The surface this binder covers is a patchwork of loops and a short helical stretch, where aromatic side chains sit among exposed backbone groups and positive charges. It belongs to a carbon-nitrogen family hydrolase from Verrucomicrobiaceae.

Target sequence: MHVHLVQFDPAWEDKKANYAKVLALLELNRPEPGSLVVLPEMFSTGFSLNLPVTAQGTAREDDVFLADLARKYGCYVLGGVVSPDEEKSGMGRNESVTFGPDGALLARYTKIQTFTFGGEPQCHAAGSEIVTFPWAGFTVAPLVCYDLRFPEHFRTAVKKGANLMVVIASWPVKRYHHWLTLLQARAIENLAYVIGVNRTGSDPHLKYNGRSVVVSPHGHIIADAGEGEGVVSARLDLADVTAWREQFPALGDMR

The starting minibinder, 64 residues long: MTKFKDVKPEKLKTRQDAAMALYEYADEPKLTPEDVKALHKLAKEGNFKEYRKLFKKLQKKVAQ

Folding the sequences together gives this model.
Amino acid sequence: MHVHLVQFDPAWEDKKANYAKVLALLELNRPEPGSLVVLPEMFSTGFSLNLPVTAQGTAREDDVFLADLARKYGCYVLGGVVSPDEEKSGMGRNESVTFGPDGALLARYTKIQTFTFGGEPQCHAAGSEIVTFPWAGFTVAPLVCYDLRFPEHFRTAVKKGANLMVVIASWPVKRYHHWLTLLQARAIENLAYVIGVNRTGSDPHLKYNGRSVVVSPHGHIIADAGEGEGVVSARLDLADVTAWREQFPALGDMR
Amino acid sequence: MTKFKDVKPEKLKTRQDAAMALYEYADEPKLTPEDVKALHKLAKEGNFKEYRKLFKKLQKKVAQ
């Protein structure tokens, strides 16, 4: 079954423009029914901490857009959104949300490791739980950007049965070698597929160079979107995970 | 990449602006750990006027 990594340059704080960009990219690269489409962290605004603009209103416009995409193509759609925090008034949550082919919500993950150095903890409440959802026989765990630096969350996902981890991000070009190295490390140590979907272009603070990738359970990069806007696709095979874990059952050695 | 000396301090108006500038430029070779710590303190306190003032002073130091 195929995954489609949507790498683009979000227009800063402009949801309508970003919805149009995503639609245009997917019309040029139509995902087949049952496939998984992955959009970057906070795809509709960029990584803005301006909650009046970023946080979904009562219409839940980002959720509605993602669900409509999933229905339109008969696929699974995973994307980054900001929701108002239910417990801490005036706070948001940086989320990864997944909708199935009928537009039903399958998973809502709240970023556990809010980006301390960018001021995110003052605006976004941290999550506390790894979630999973089923896709194409995989148990999929979503993670977000700064989560990538913390291997314990990937290991928690594996203990919950995950064999595919999906990281969505706004990862700066200055540290792109950390992006690639850490994604490969997470795949190697967990004997799992790891997908990283990054934005490209620039925002008011940082520059980005994309490098959205699919990493095999052996740690090989099997797809790389390069530095430009576009969609890169890869075929994932669950048998690659199960065969490797049977041949090298290192996860059984966890203490 | 925008070099530290070419950043426009007048655009560093919000907590996010200040925090992200530190993240991008904390490893600038001519900034001392004390310089970075002073900027971080001002950003954490929300004292963006003094943050911009110090940032500009440090840009002159680095430009020498």

At the outset, the binder meets the target mainly through its first helix. All structures and outcomes here are computed predictions, untested by experiment.

## Round 1: positions 19 and 44

Suppose Ala19Tyr + Lys44Tyr is introduced into the starting binder. Is binding predicted to drop? No, it is predicted to rise.

In the first helix, Ala19 touches only the target's Gly118, whereas tyrosine spreads over Phe117, Gly118 and Gly119. Glycines leave backbone exposed, which may suit a flat ring. In the second helix, Tyr44 reaches the target's Gln122, where lysine had no steady partner. Either change could be responsible, and both enter the working design.

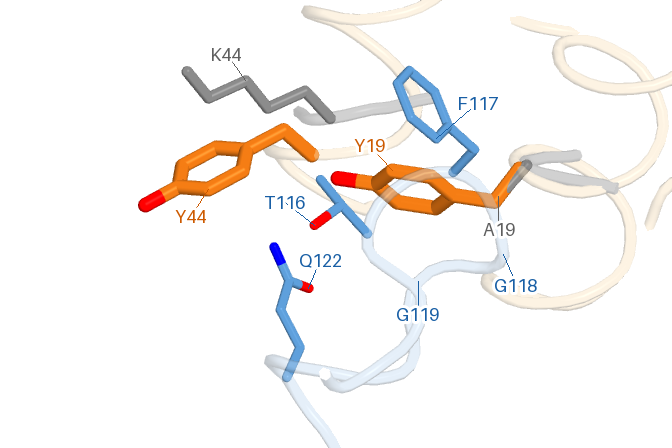
Ala19Tyr + Lys44Tyr near target Phe117, Gly118, Gly119 and Gln122, with old side chains gray, new ones orange and target residues blue. Dashes in these pictures mark polar contacts in a single prediction; the text goes by what most predictions agree on, which may be fewer bonds.

## Round 2: positions 16 and 44

Does the Gln16Ser + Tyr44Asn variant bind more tightly than the working design? No, predicted binding is far weaker.

Gln16, in the first helix, hydrogen-bonds to the backbone of the target's Phe47 and Leu49. Serine is probably too short to do so, and asparagine removes the ring resting on target Gln122. The variant cannot be placed reliably, so these explanations are inferences.

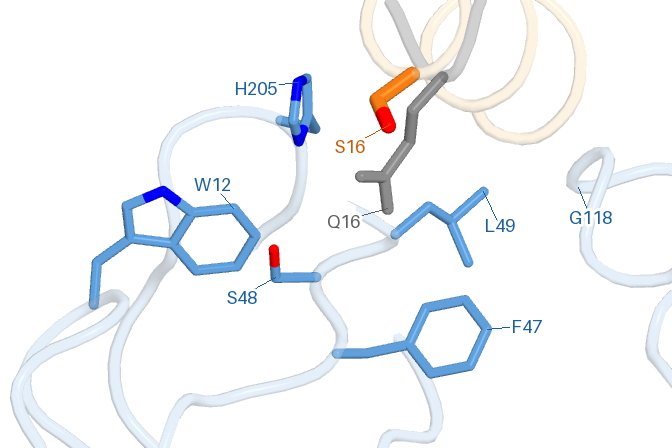
Gln16Ser beside target Phe47, Ser48, Leu49 and His205.

## Round 3: positions 20 and 44

Which way does Met20Arg + Tyr44Ile shift affinity? Downward, and the predicted fall is steep.

Met20 extends from the first helix onto the target's Phe115, His205 and Leu206, a largely nonpolar site where a charge may be costly. Tyr44 is replaced too, and no dependable bound structure emerges to help separate the effects.

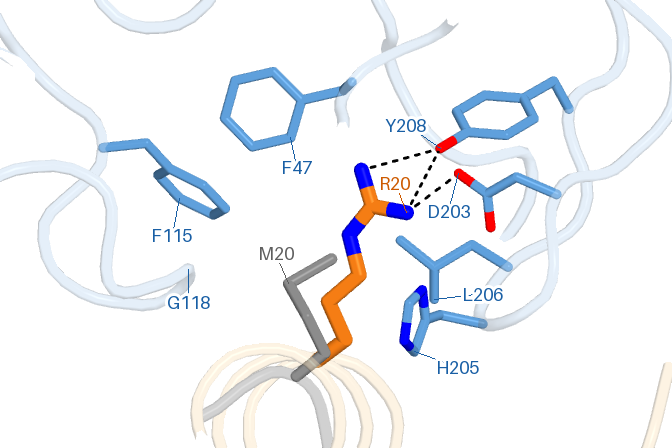
Met20Arg among target Phe115, His205 and Leu206.

## Round 4: positions 15 and 26

Is there any binding benefit from Arg15Lys + Ala26Met? Yes, a predicted benefit.

Lys15, in the first helix, only grazes the target's Gln122, giving up arginine's hydrogen bond. Met26, in a loop, reaches target Phe117 where alanine had no steady contact, and the binder's Leu22 and Val36 join it. This nonpolar cluster may outweigh the lost bond. Both changes are carried forward.

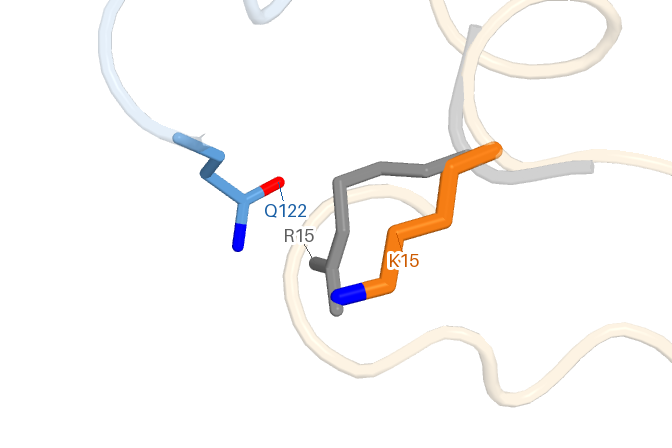
Arg15Lys next to target Gln122.

## Round 5: positions 2 and 4

Is binding diminished in the Thr2Val + Phe4Met variant? Yes, it is predicted to weaken.

Neither loop position holds the target steadily, before or after. Elsewhere, the binder's Lys15 gains a hydrogen bond, but Leu22 and Val36 leave target Phe117 and Met20 leaves target Phe47. The contacts do not explain how these changes cause that shift.

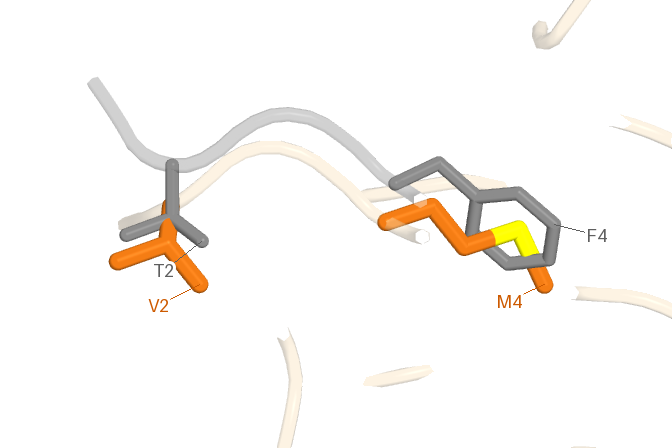
Thr2Val + Phe4Met, with no target residue near enough to draw.

## Round 6: positions 15 and 37

Does Lys15Gln + Lys37Arg improve binding, or is it a liability? It is a large predicted liability.

Gln15 settles against the target's Gln122 more fully than lysine, while position 37, in the second helix, stays off the interface. Nearby, the binder's Val36 leaves target Phe117, and His40 and Tyr44 lose hydrogen bonds. A disturbed second helix is a plausible cause.

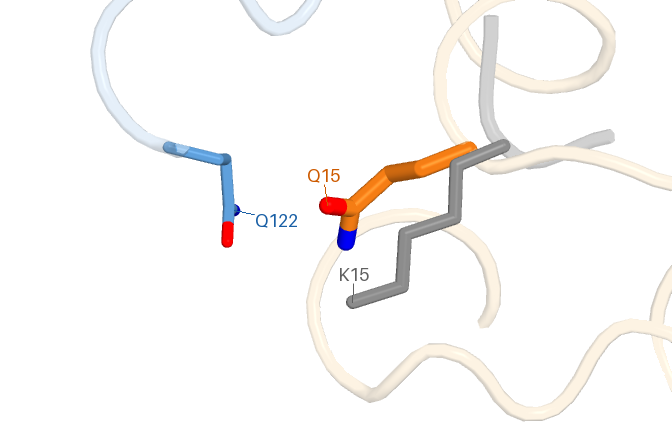
Lys15Gln next to target Gln122.

## Round 7: positions 2 and 26

Assume Thr2Leu + Met26Ala is introduced. Is binding predicted to drop? Yes, sharply.

Position 2 still has no steady partner. Alanine gives up methionine's contact with the target's Phe117, and the binder's Leu22 and Val36 also let go, although Tyr19 gains contact. Thinner cover over that ring may explain the loss, but an effect of Leu2 cannot be excluded.

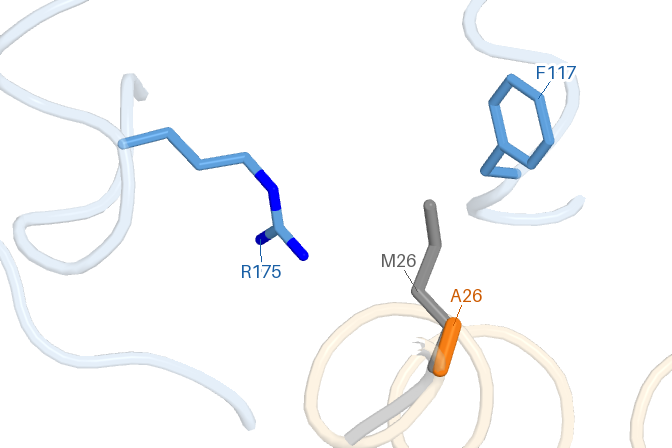
Met26Ala near target Phe117 and Arg175.

## Round 8: positions 15 and 27

Does Lys15Arg + Asp27Arg give a tighter binder? No, modelled binding is much weaker.

Asp27, in a binder loop, forms a salt bridge with the target's Lys174. Arginine there would bring a positive charge toward Lys174 and Arg175. No reliable complex is predicted, but since earlier designs accommodate Arg15 against target Gln122, charge reversal is the likelier cause.

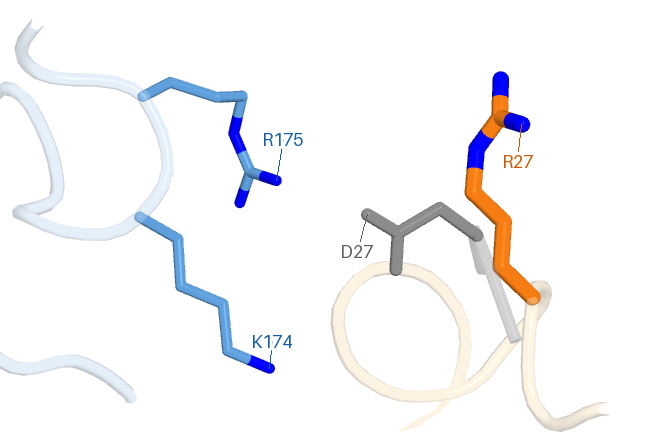
Asp27Arg near target Lys174 and Arg175.

## Round 9: positions 15 and 24

In which direction does Lys15Tyr + Glu24Gln move affinity? It is expected to fall a long way.

Tyr15 leans on the target's Gln122, which lysine only brushes. Gln24, in the first helix, keeps its backbone bond to target Lys174 and trades contact with Leu206 for a hydrogen bond to the His205 backbone. Removing a negative charge near Lys174 may hurt, as may contacts lost by the binder's Tyr19, Leu22 and Tyr23.

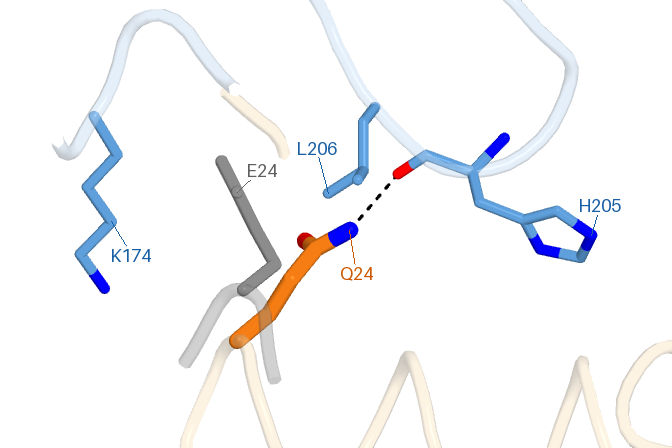
Glu24Gln beside target Lys174, His205 and Leu206.

## Round 10: positions 1 and 36

Does binding gain anything from Met1Asp + Val36Met? No, the pair is a predicted liability.

At the binder's tip, Met1 skims the target's Val173, Lys174 and Lys207, while aspartate skims only Lys207. Met36 loses valine's contact with target Phe117, and the binder's His40 loses its bond to that residue's backbone. Compact valine may fit this part of the second helix better.

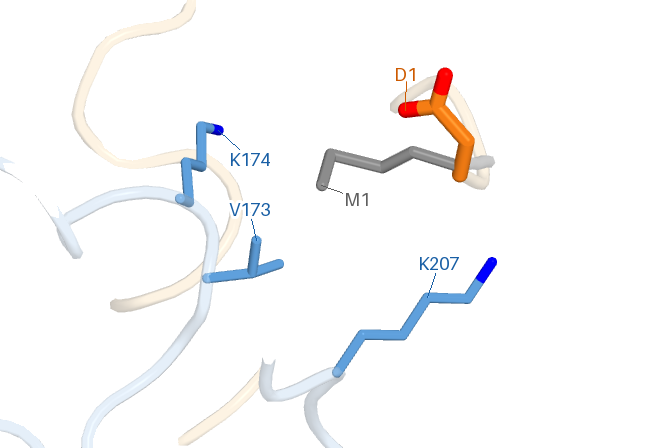
Met1Asp near target Val173, Lys174 and Lys207.

## Round 11: positions 17 and 20

Is binding diminished by Asp17His + Met20His? Yes, computed binding declines.

In the first helix, Asp17's hydrogen bond to the target's His205 becomes simple packing. His20 touches target His205 and Leu206 but lacks methionine's contacts with target Phe47 and Phe115. A polar ring may suit those aromatic neighbours less well, though either change could contribute.

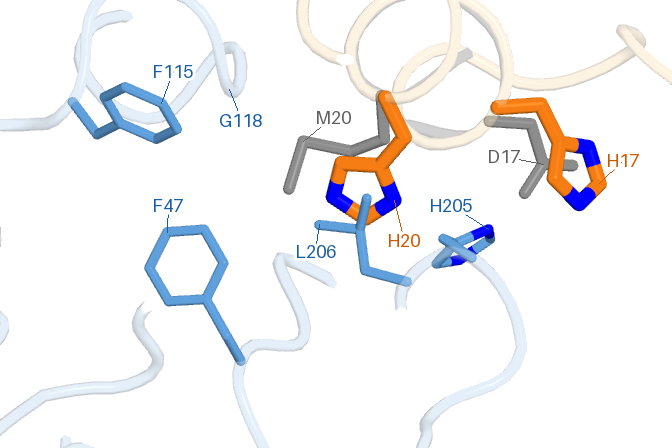
Asp17His + Met20His near target Phe47, Phe115, His205 and Leu206.

## Round 12: positions 19 and 40

Does Tyr19Leu + His40Met help binding or harm it? It is predicted to do considerable harm.

Leu19 still touches the target's Gly118 but loses Gly119 and tyrosine's hydrogen bond to Gln122. Met40, in the second helix, stays against target Phe117 without histidine's bond to its backbone. Both changes remove flat rings, which may fit this surface better than aliphatic chains.

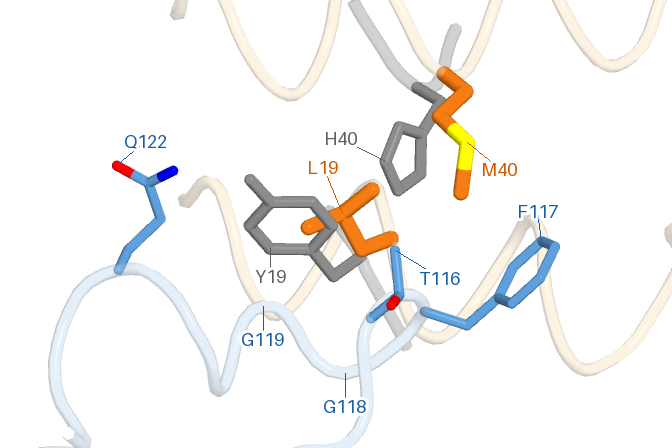
Tyr19Leu + His40Met near target Phe117, Gly118, Gly119 and Gln122.

## Round 13: positions 16 and 17

If Gln16Leu + Asp17Gln is introduced, is binding predicted to drop? Yes, by a wide margin.

Leucine's side chain cannot reproduce Gln16's hydrogen bonds to the backbone of target Phe47 and Leu49, and Gln17 may hold target His205 less well than aspartate. Without a trustworthy bound arrangement, the loss of these polar anchors remains an inference.

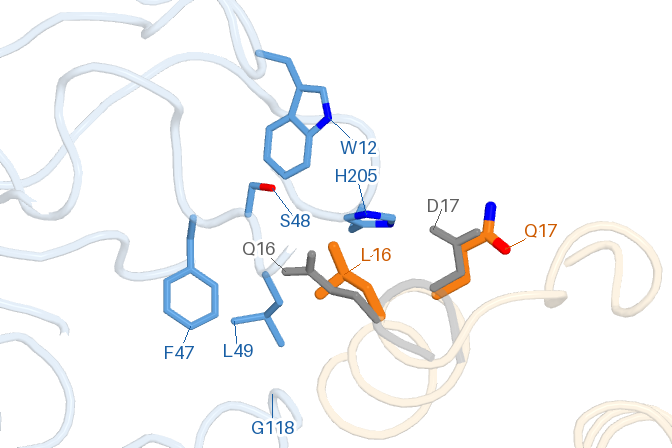
Gln16Leu + Asp17Gln beside target Phe47, Ser48, Leu49 and His205.

## Round 14: positions 20 and 26

Does the Met20Phe + Met26Ala variant hold the target more tightly? No, its predicted grip is far weaker.

Phe20 keeps methionine's partners and adds the target's Gly118 and Leu206, and this time Ala26 still touches target Phe117. However, the binder's Val36 and His40 both leave Phe117. The rigid new ring or the smaller loop residue may shift how the second helix sits.

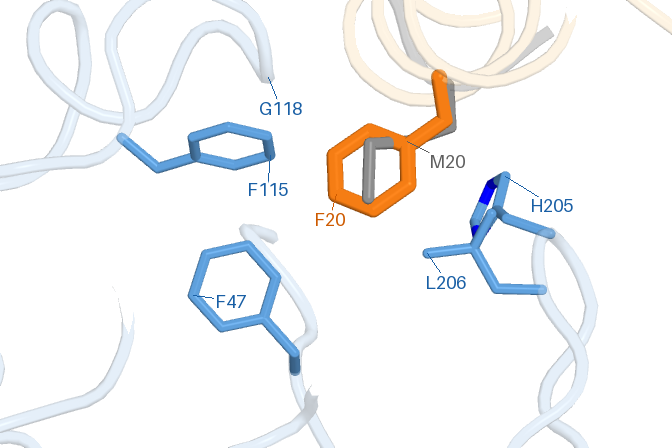
Met20Phe among target Phe47, Phe115, Gly118, His205 and Leu206.

## Round 15: positions 22 and 40

Which way does Leu22Val + His40Phe shift affinity? Upward, according to the prediction.

Val22, in the first helix, loses leucine's contact with the target's Phe117. Phe40 rests on Phe117 without histidine's hydrogen bond, and the binder's Tyr19 moves onto that ring as Met26 leaves it. Aromatic packing may more than repay the losses, though neither change is tested alone. Both are kept.

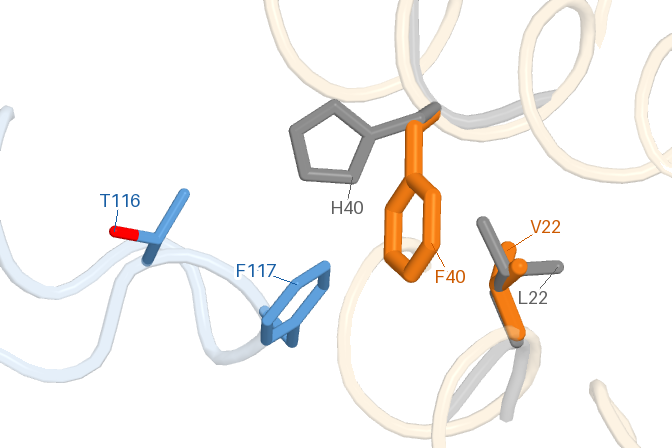
Leu22Val + His40Phe near target Thr116 and Phe117.

## What the target asks of a binder

The best design combines the changes from rounds 1, 4 and 15, and is predicted to bind far better than the start.

Its sequence: MTKFKDVKPEKLKTKQDAYMAVYEYMDEPKLTPEDVKALFKLAYEGNFKEYRKLFKKLQKKVAQ

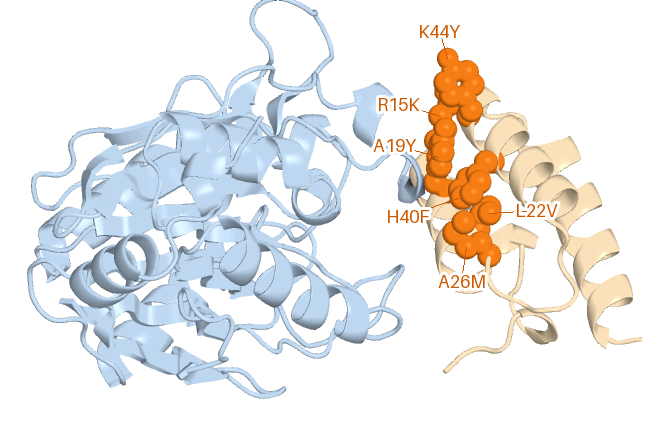
The whole final complex, with the target pale blue, the binder pale orange and side chains that differ from the start as orange spheres.

The predictions favor a first helix with polar anchors: Gln16 reaching the backbone of target Phe47 and Leu49, and Asp17 bonding to target His205. Beside them, flexible, nonpolar Met20 lies against target His205 and Leu206, while Tyr23, never varied, spans target Phe115, Phe117, Pro172 and Arg175. Acidic Glu24 and Asp27 suit the area around target Lys174.

They also favor aromatic side chains on the target's helical stretch, with Tyr19 over its glycines, Phe40 on its Phe117 and Tyr44 on its Gln122. Lys15, Met26 and Val36 are worth retaining, although the final contacts do not show why.

They disfavor shortening Gln16 or making it nonpolar, placing a charge or ring at position 20, reversing the charge at 27, and removing the rings at 19, 40 and 44. Because every change comes paired with another, each single-position preference is an inference.